# Fitting a minibinder to Ycf35

A tryptophan sits next to last in the target sequence, a Ycf35 protein from Cyanophyceae, at the end of a strand whose edge is open for pairing. Our 68-residue minibinder lays its own strand along that edge and rests a helix beside it. Every structure and outcome here comes from computation, with nothing measured.

Target: MSHFTTVRLELKNRAVLKATLEQLGFTVALDAAVRGYKGETTRADLVVRRPGGYDIGFRRVGDHLEMVADFWGVGSSAERLLAPIRQRYARNVLIETAAAQGFTVESEQVGEAGEVRVVIARWA

Starting binder: QVYRFGLFLHPPQELEGGMRFNIVVNEKPPEEEEEEAEEEEEDAFIEDIVERLFRFMRRAMAEAAARQ

Backbone model:
């Protein structure tokens, strides 16, 4: 029996997600069990370890990623994490894409409201 | 120009021989933009949103170069 629920994410790149989680300060295990209620587990490609034994996992399904967690254990904590994850993920994709297309990243700043401001340039 | 969940591009700055872009990444778009996003792209991947932004920036550079 499990209370594991999955949430579809509009993200494609597992490597970028791993980097995102690490940059946010999470302890990430690879190809590991997601711990849930009373020792229940499920498998995921990336697992954010949490004190108390309720982990948050991420795994590839087709062409996208999904989050898997025991909602009784993590509750709204999983949903609250998605905003900073999406923000950092988007920043990471932006930086990676800029480099691949010959743009130079001139600066990156975090604003007072928590927004991330990136200045890029390209020379003809 | 405003992109879905929080990729906002300020007007580009033309430079000598190039162009500078100022991009803001927010965790949430403004409420008005959320409503528009729901109508347009419920399934848009972040990667696709970013690629559309870069396509726009490349087009802006090409247009500026054509004015030279």
């Amino acid at each position: 029996m499990s209370h594991f629920t999955t949430v579809r994410l509009e993200l494609k790149n597992r490597a970028v997600l791993k980097a995102t989680l690490e940059q946010l300060g999470f302890t990430v295990a690879l190809d590991a069990a997601v711990r849930g209620y009373k020792g229940e587990t499920t498998r995921a490609d990336l697992v954010v370890r949490r004190p108390g034994g309720y982990d948050i996992g991420f795994r590839r399904v087709g062409d996208h990623l999904e989050m898997v967690a025991d909602f009784w254990g993590v509750g709204s904590s999983a949903e609250r994490l998605l905003a900073p994850i999406r923000q950092r993920y988007a920043r990471n994709v932006l930086i990676e894409t800029a480099a691949a297309q010959g743009f130079t990243v001139e600066s990156e700043q975090v604003g007072e409201a928590g927004e991330v401001r990136v200045v890029i340039a390209r020379w003809a | 120009q405003v992109y879905r969940f929080g990729l906002f591009l300020h007007p580009p700055q033309e430079l000598e021989g190039g162009m500078r872009f100022n991009i803001v990444v927010n965790e949430k778009p403004p409420e008005e933009e959320e409503e528009e996003a729901e109508e347009e792209e419920e399934d848009a991947f972040i990667e696709d949103i970013v690629e559309r932004l870069f396509r726009f920036m490349r087009r802006a550079m090409a247009e500026a170069a054509a004015r030279q």

Each mutant is compared with the template, the best design so far. Replaced residues are the binder's, and the partners they touch are the target's.

## The helix and the paired strand

Problem 1: Is E16D/I46K/F54Q predicted to bind more tightly or more loosely? E16 grazes W123, I46 nestles among L11, R86, Y89 and A90, and F54 covers a patch including L94, F103 and I120.

Solution: Far more loosely, the prediction says. No reliable pose emerges, plausibly because charged and polar groups now face largely greasy surfaces.

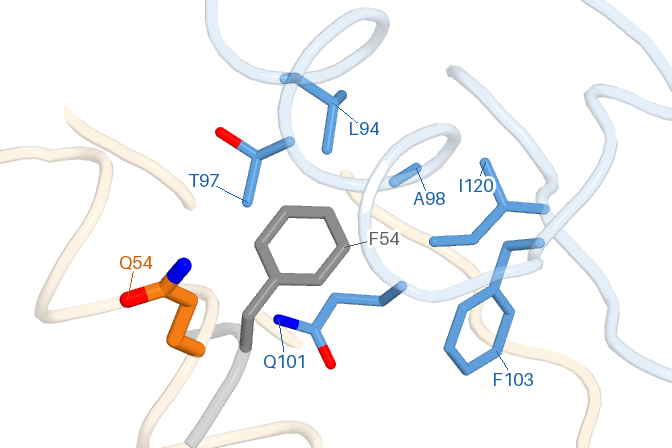
F54Q, with the old side chain gray, the new one orange, and target residues including L94, F103 and I120 blue. These views use one predicted model apiece and draw its polar contacts as dashes; the text follows the consensus of the predictions, so the two can differ.

Problem 2: Does F5Y/I23S/E47V help or hurt? F5 touches R86, I23 meets L94 and I120, and E47 hydrogen-bonds to Y89 and the K12 and N13 backbone.

Solution: It hurts predicted binding badly, leaving no dependable pose. Serine offers little nonpolar surface and valine's side chain cannot hydrogen-bond, so either could contribute.

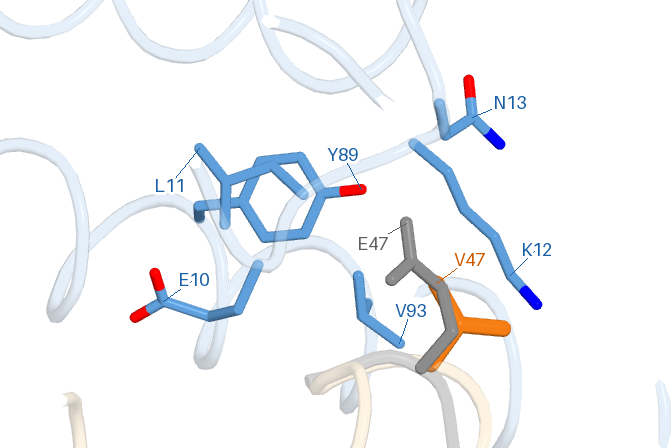
E47V beside target K12, N13 and Y89.

Problem 3: Is F21V/N22Y/F54N likely to hurt? F21 and F54 share F103 and I120, while N22 brushes V118 and V119.

Solution: Yes, severe harm is predicted, and the binder cannot be placed confidently. Removing both rings probably hollows out the interface's core.

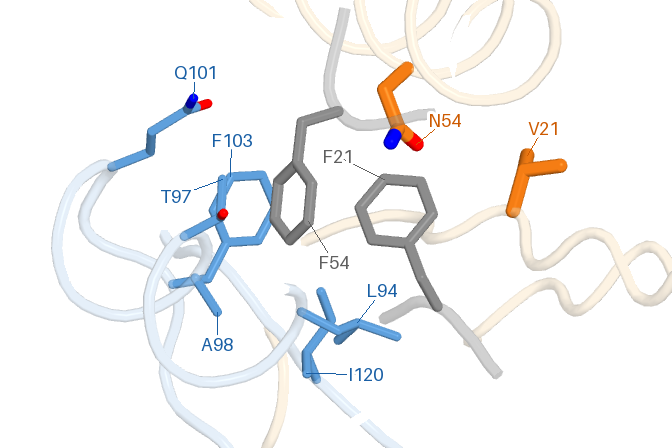
F54N and F21V, overlaid on the earlier pose, near target L94, F103 and I120.

Problem 4: How does R20M/E51Q/F54A rate? R20 forms a salt bridge with E106, E51 hydrogen-bonds to Q101, and F54 fills its patch.

Solution: Very harmful, most likely. Both polar links vanish, and alanine scarcely reaches T97 and Q101. The missing ring is again a suspect, though never tested alone.

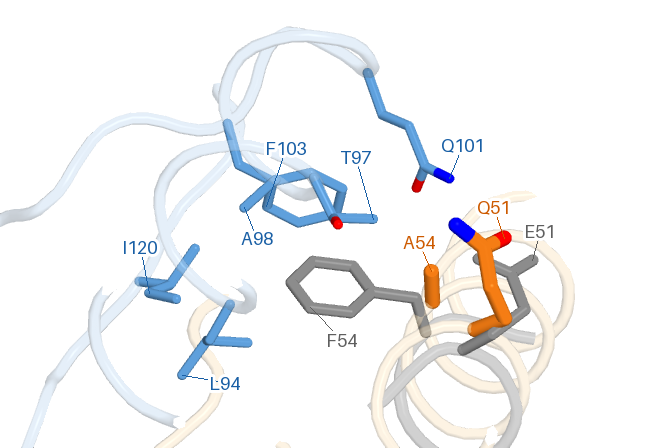
F54A and E51Q facing target T97, Q101 and F103.

## Around the nonpolar patch

Problem 5: Does D48E/R58A/M61Y tighten or loosen predicted binding? D48 pairs with K12, R58 hydrogen-bonds to Q101, and M61 leans on F103 and R122.

Solution: Neither; modelled binding is about the same. E48 keeps the salt bridge and Y61 still meets R122. Binder positions 51 and 58 lose their hydrogen bonds to Q101, which appear dispensable.

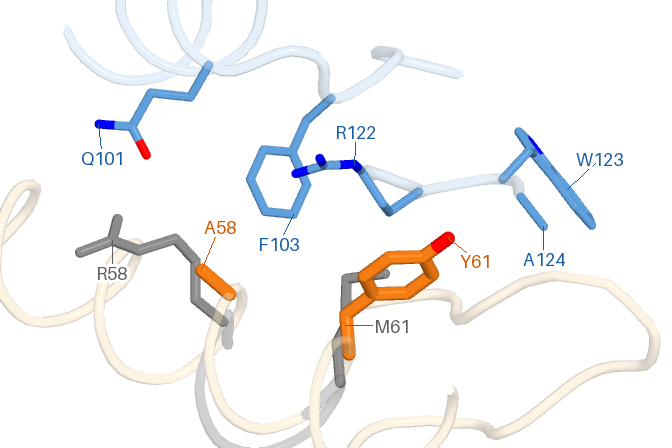
M61Y and R58A near target Q101, F103 and R122.

Problem 6: Does F5N/L15A/I23F help or hurt? F5 rests on R86, L15 on W123, and I23 on L94 and I120.

Solution: Neither, by prediction. N5 lets go, A15 still reaches W123, and F23 preserves isoleucine's contacts. Binder F54 loses L94 and I120, for which the new ring may compensate.

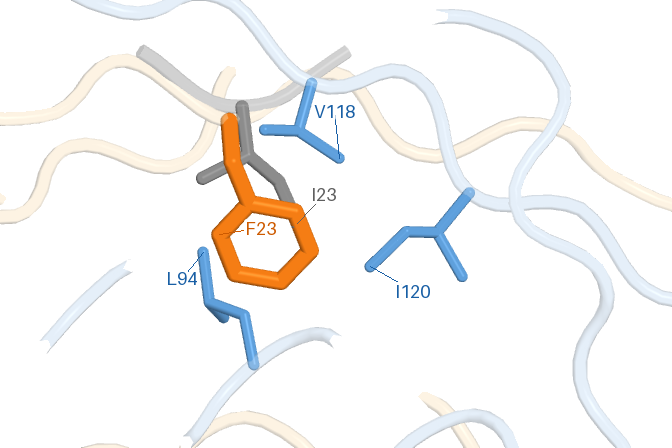
I23F among target L94, V118 and I120.

Problem 7: Would R20K/V25W/F54N hurt the interaction? R20 pairs with E106, V25's backbone bonds to Q87 and V116, and F54 spans the nonpolar patch.

Solution: Yes, a large loss is expected. The binder sits differently, with K20 and W25 lacking steady partners and N54 skimming T97 and Q101. Lost packing or tryptophan's bulk could be responsible.

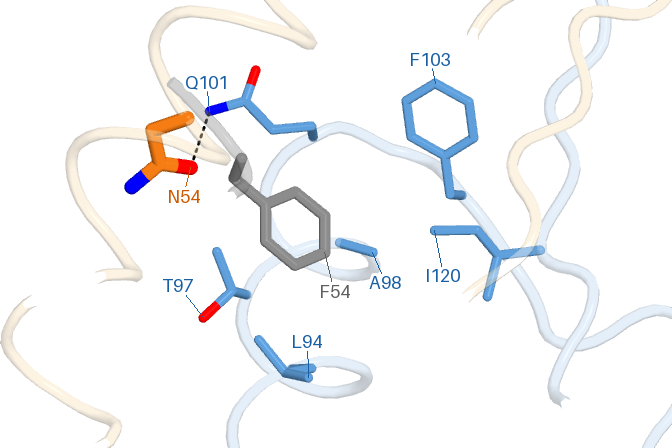
F54N opposite target T97, Q101 and F103.

Problem 8: How does E16P/E27H/D48E rate? E16 grazes W123, E27 touches A83, and D48 pairs with K12.

Solution: Neutral, most likely. P16 and H27 touch those partners lightly and E48 retains the salt bridge, so little seems disturbed.

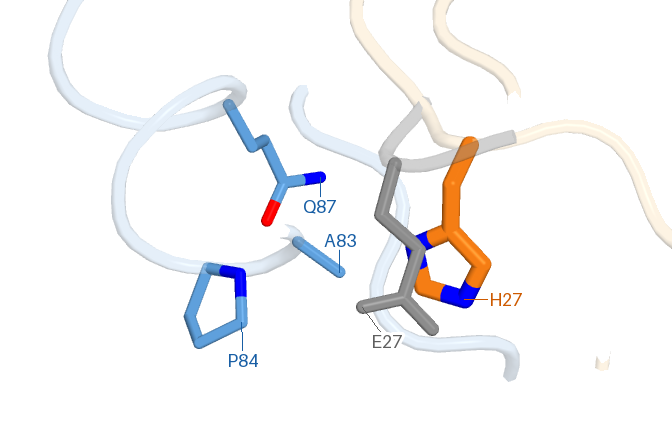
E27H beside target A83, P84 and Q87.

Problem 9: Is E16Y/I46W/M57H expected to be tighter or looser? E16 borders W123, I46 tucks between L11 and the target helix, and M57 covers F103 and I120.

Solution: Much looser, as computed. With no trustworthy pose to inspect, one guess is that tryptophan overfills isoleucine's niche.

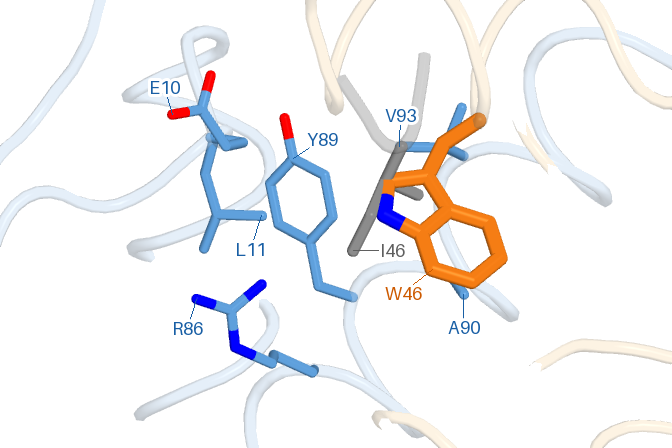
I46W among target L11, R86, Y89 and A90.

## The strand and surrounding loops

Problem 10: Does L15I/V24I/N26S help or hurt? L15 meets W123, V24 lies against E115 and R117, and N26 brushes Q87 and E115.

Solution: It helps predicted binding, and this mutant becomes the template. Those contacts persist, and binder E16 gains a backbone hydrogen bond to W123. Isoleucine suits strands, but the contacts do not clearly explain the gain.

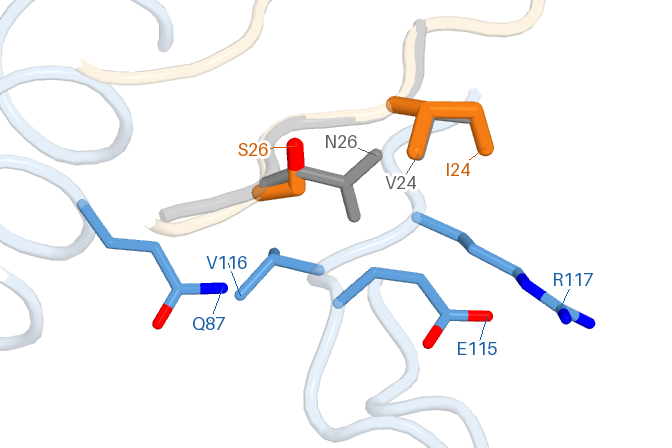
V24I and N26S near target Q87, E115 and R117.

Problem 11: Is E27H/D43G/A44V likely to hurt? E27 lies against A83, P84 and Q87. D43 and A44 skim E10, and D43 also grazes R8.

Solution: No, it is predicted to help, and all three replacements join the template. H27 hydrogen-bonds to A83's backbone, G43's backbone bonds to E10, and V44 stays peripheral. Binder E32 also gains a salt bridge with R117. Glycine's flexibility may let the loop settle, especially as E27H appeared earlier in a neutral mutant, but the credit cannot be separated.

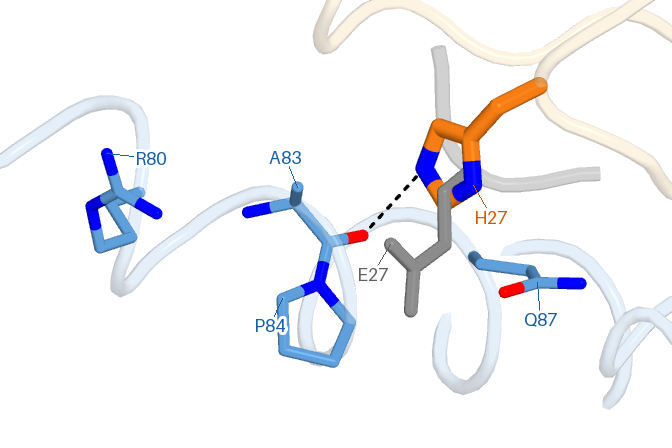
E27H alongside target R80, A83 and Q87.

Problem 12: How does N22T/I23T/V25I rate? N22 brushes V118 and V119, I23 contacts L94 and I120, and V25's backbone bonds to Q87 and V116.

Solution: Harmful, most likely. T22 reaches R117 and I25 adds packing against Q87, A90 and R91. T23 gains a hydrogen bond to V118 but loses I120, and polarity in this greasy spot may outweigh the additions.

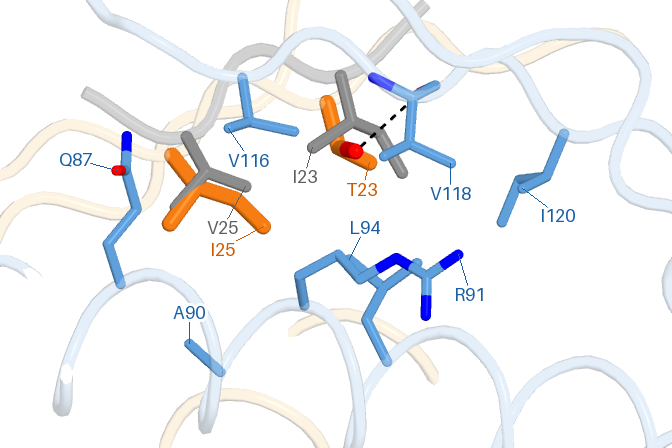
V25I and I23T near target Q87, A90, L94 and I120.

Problem 13: Is E41D/V44A/F45P predicted to bind more tightly or more loosely? E41 has no steady partner, V44 grazes E10, and F45 spreads over E10, L11, K12, D63 and H64.

Solution: Far more loosely, as modelled. P45 keeps only K12 and H64, and the pose shifts, bringing the binder's first residues against the target's last. Proline may both shrink the contact and distort the loop.

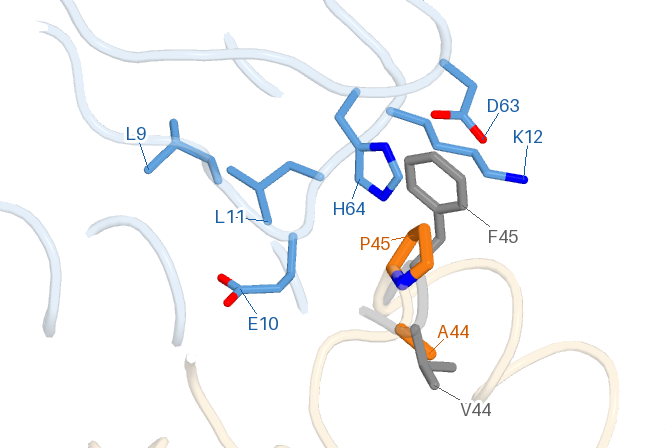
F45P and V44A beside target E10, K12 and H64.

Problem 14: Does F5Y/S26L/E40A help or hurt? F5 touches R86 and A90, S26 meets E115, and E40 forms a salt bridge with R86.

Solution: It hurts predicted binding. Y5 moves to E10, L26 makes only glancing contact, and A40 makes none that lasts. Losing the charge pair is one plausible cause.

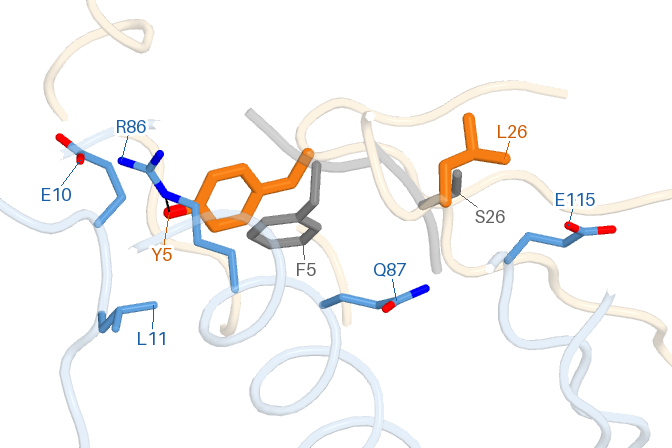
F5Y and S26L near target E10, R86 and E115, with the old binder overlaid on the new pose.

Problem 15: Would G17L/E32Q/E40A hurt? G17's backbone bonds to A124, while E32 and E40 pair with R117 and R86, respectively.

Solution: Yes, heavily, by prediction. All three positions disengage and the pose shifts. Neutral side chains cannot form salt bridges, and leucine may resist a turn that glycine allows.

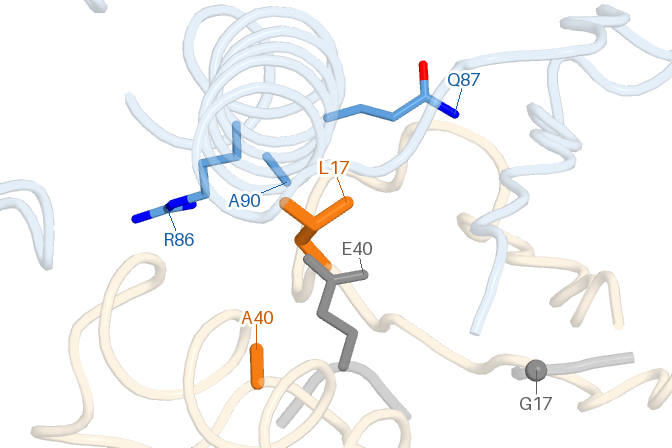
G17L and E40A with target R86, Q87 and A90, the old binder overlaid on the new pose.

## The ends of the helix

Problem 16: How does E16K/F21Y/E47D rate? E16's backbone bonds to W123, F21 contacts F103 and I120, and E47 bonds to K12 and Y89 while touching V93.

Solution: Very harmful, most likely. The hydrogen bonds survive, but Y21 loses I120 and the shorter D47 loses V93. Poorer packing may matter, although these small changes hardly explain so large a drop.

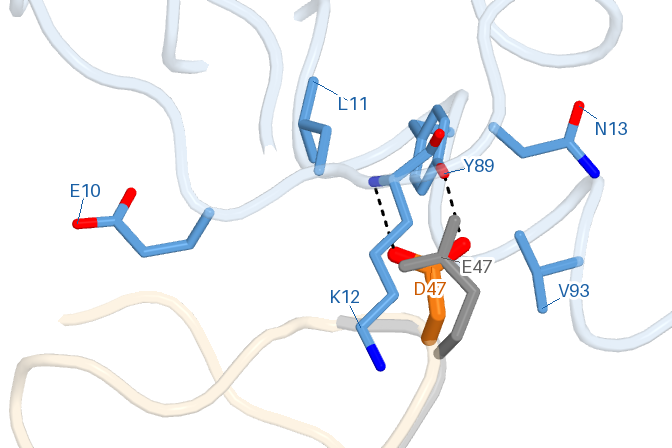
E47D beside target K12, Y89 and V93.

Problem 17: Is G18V/M57W/M61Y expected to be tighter or looser? G18 skims the target's last residues, M57 touches I120, and M61 meets R122.

Solution: Much looser, as modelled. V18 presses on W123, which binder I15 and E16 release. W57 trades I120 for F103 and R122, and Y61 disengages. M61Y was tolerated in another mutant, so crowding from the other replacements seems likelier.

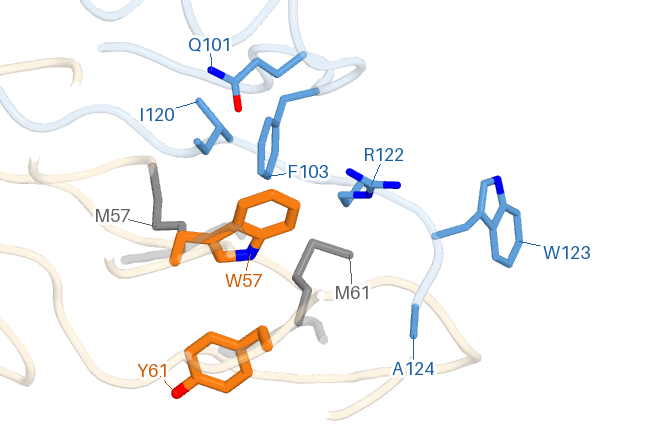
M57W and M61Y near target F103, I120 and R122.

Problem 18: Does I23L/E47D/M57F help or hurt? I23 touches L94 and I120 and pairs with V118's backbone, E47 contacts K12, Y89 and V93, and M57 meets I120.

Solution: It hurts predicted binding greatly. L23 loses the backbone pairing and merely grazes L94, D47 again misses V93, and F57 swaps I120 for F103. Similar chemistry apparently cannot substitute for shape and reach.

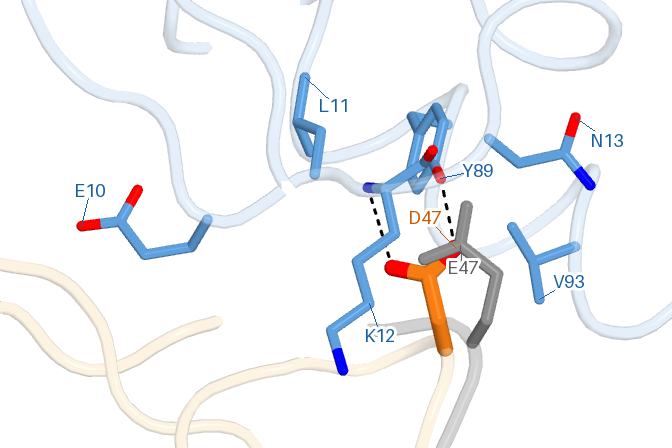
E47D facing target K12, Y89 and V93.

## What Ycf35 wants from a binder

The best predicted design is mutant 11, which carries L15I, V24I, N26S, E27H, D43G and A44V.

Final binder: QVYRFGLFLHPPQEIEGGMRFNIIVSHKPPEEEEEEAEEEEEGVFIEDIVERLFRFMRRAMAEAAARQ

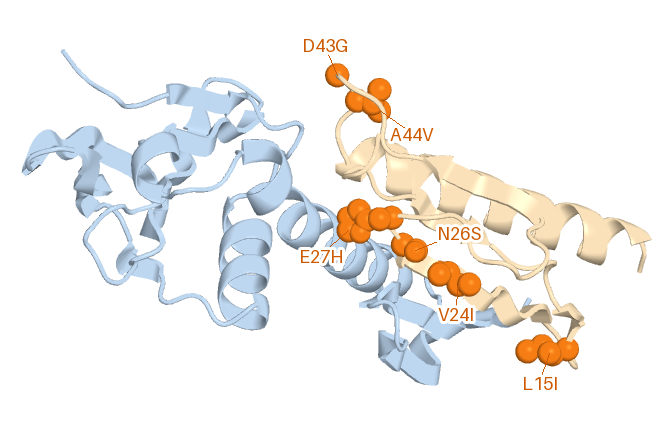
The final complex, with the target pale blue, the binder pale orange, and side chains that differ from the start as orange spheres.

The predictions favor a binder strand whose backbone, at positions 19 to 25, pairs with target V116 to R122. Beside it, they favor nonpolar side chains at binder F21, I23, F54 and M57, covering target L94, F103 and I120. Position 23 also appears to accept phenylalanine.

Where the binder helix begins, the preferred arrangement is aromatic F45, compact nonpolar I46, and E47, long enough to reach target V93 while hydrogen-bonding to K12 and Y89. The best design also has loop glycines at 17 and 43, and acids at 32 and 40 facing target arginines.

Because replacements always come in groups, individual preferences remain inferences. Still, the predictions argue against small or polar residues at 54, polar ones at 23, lysine or tryptophan at 46, rings at 57, proline at 45 and shorter side chains at 47. They favor keeping the core intact and making modest changes to the strands and loops around it.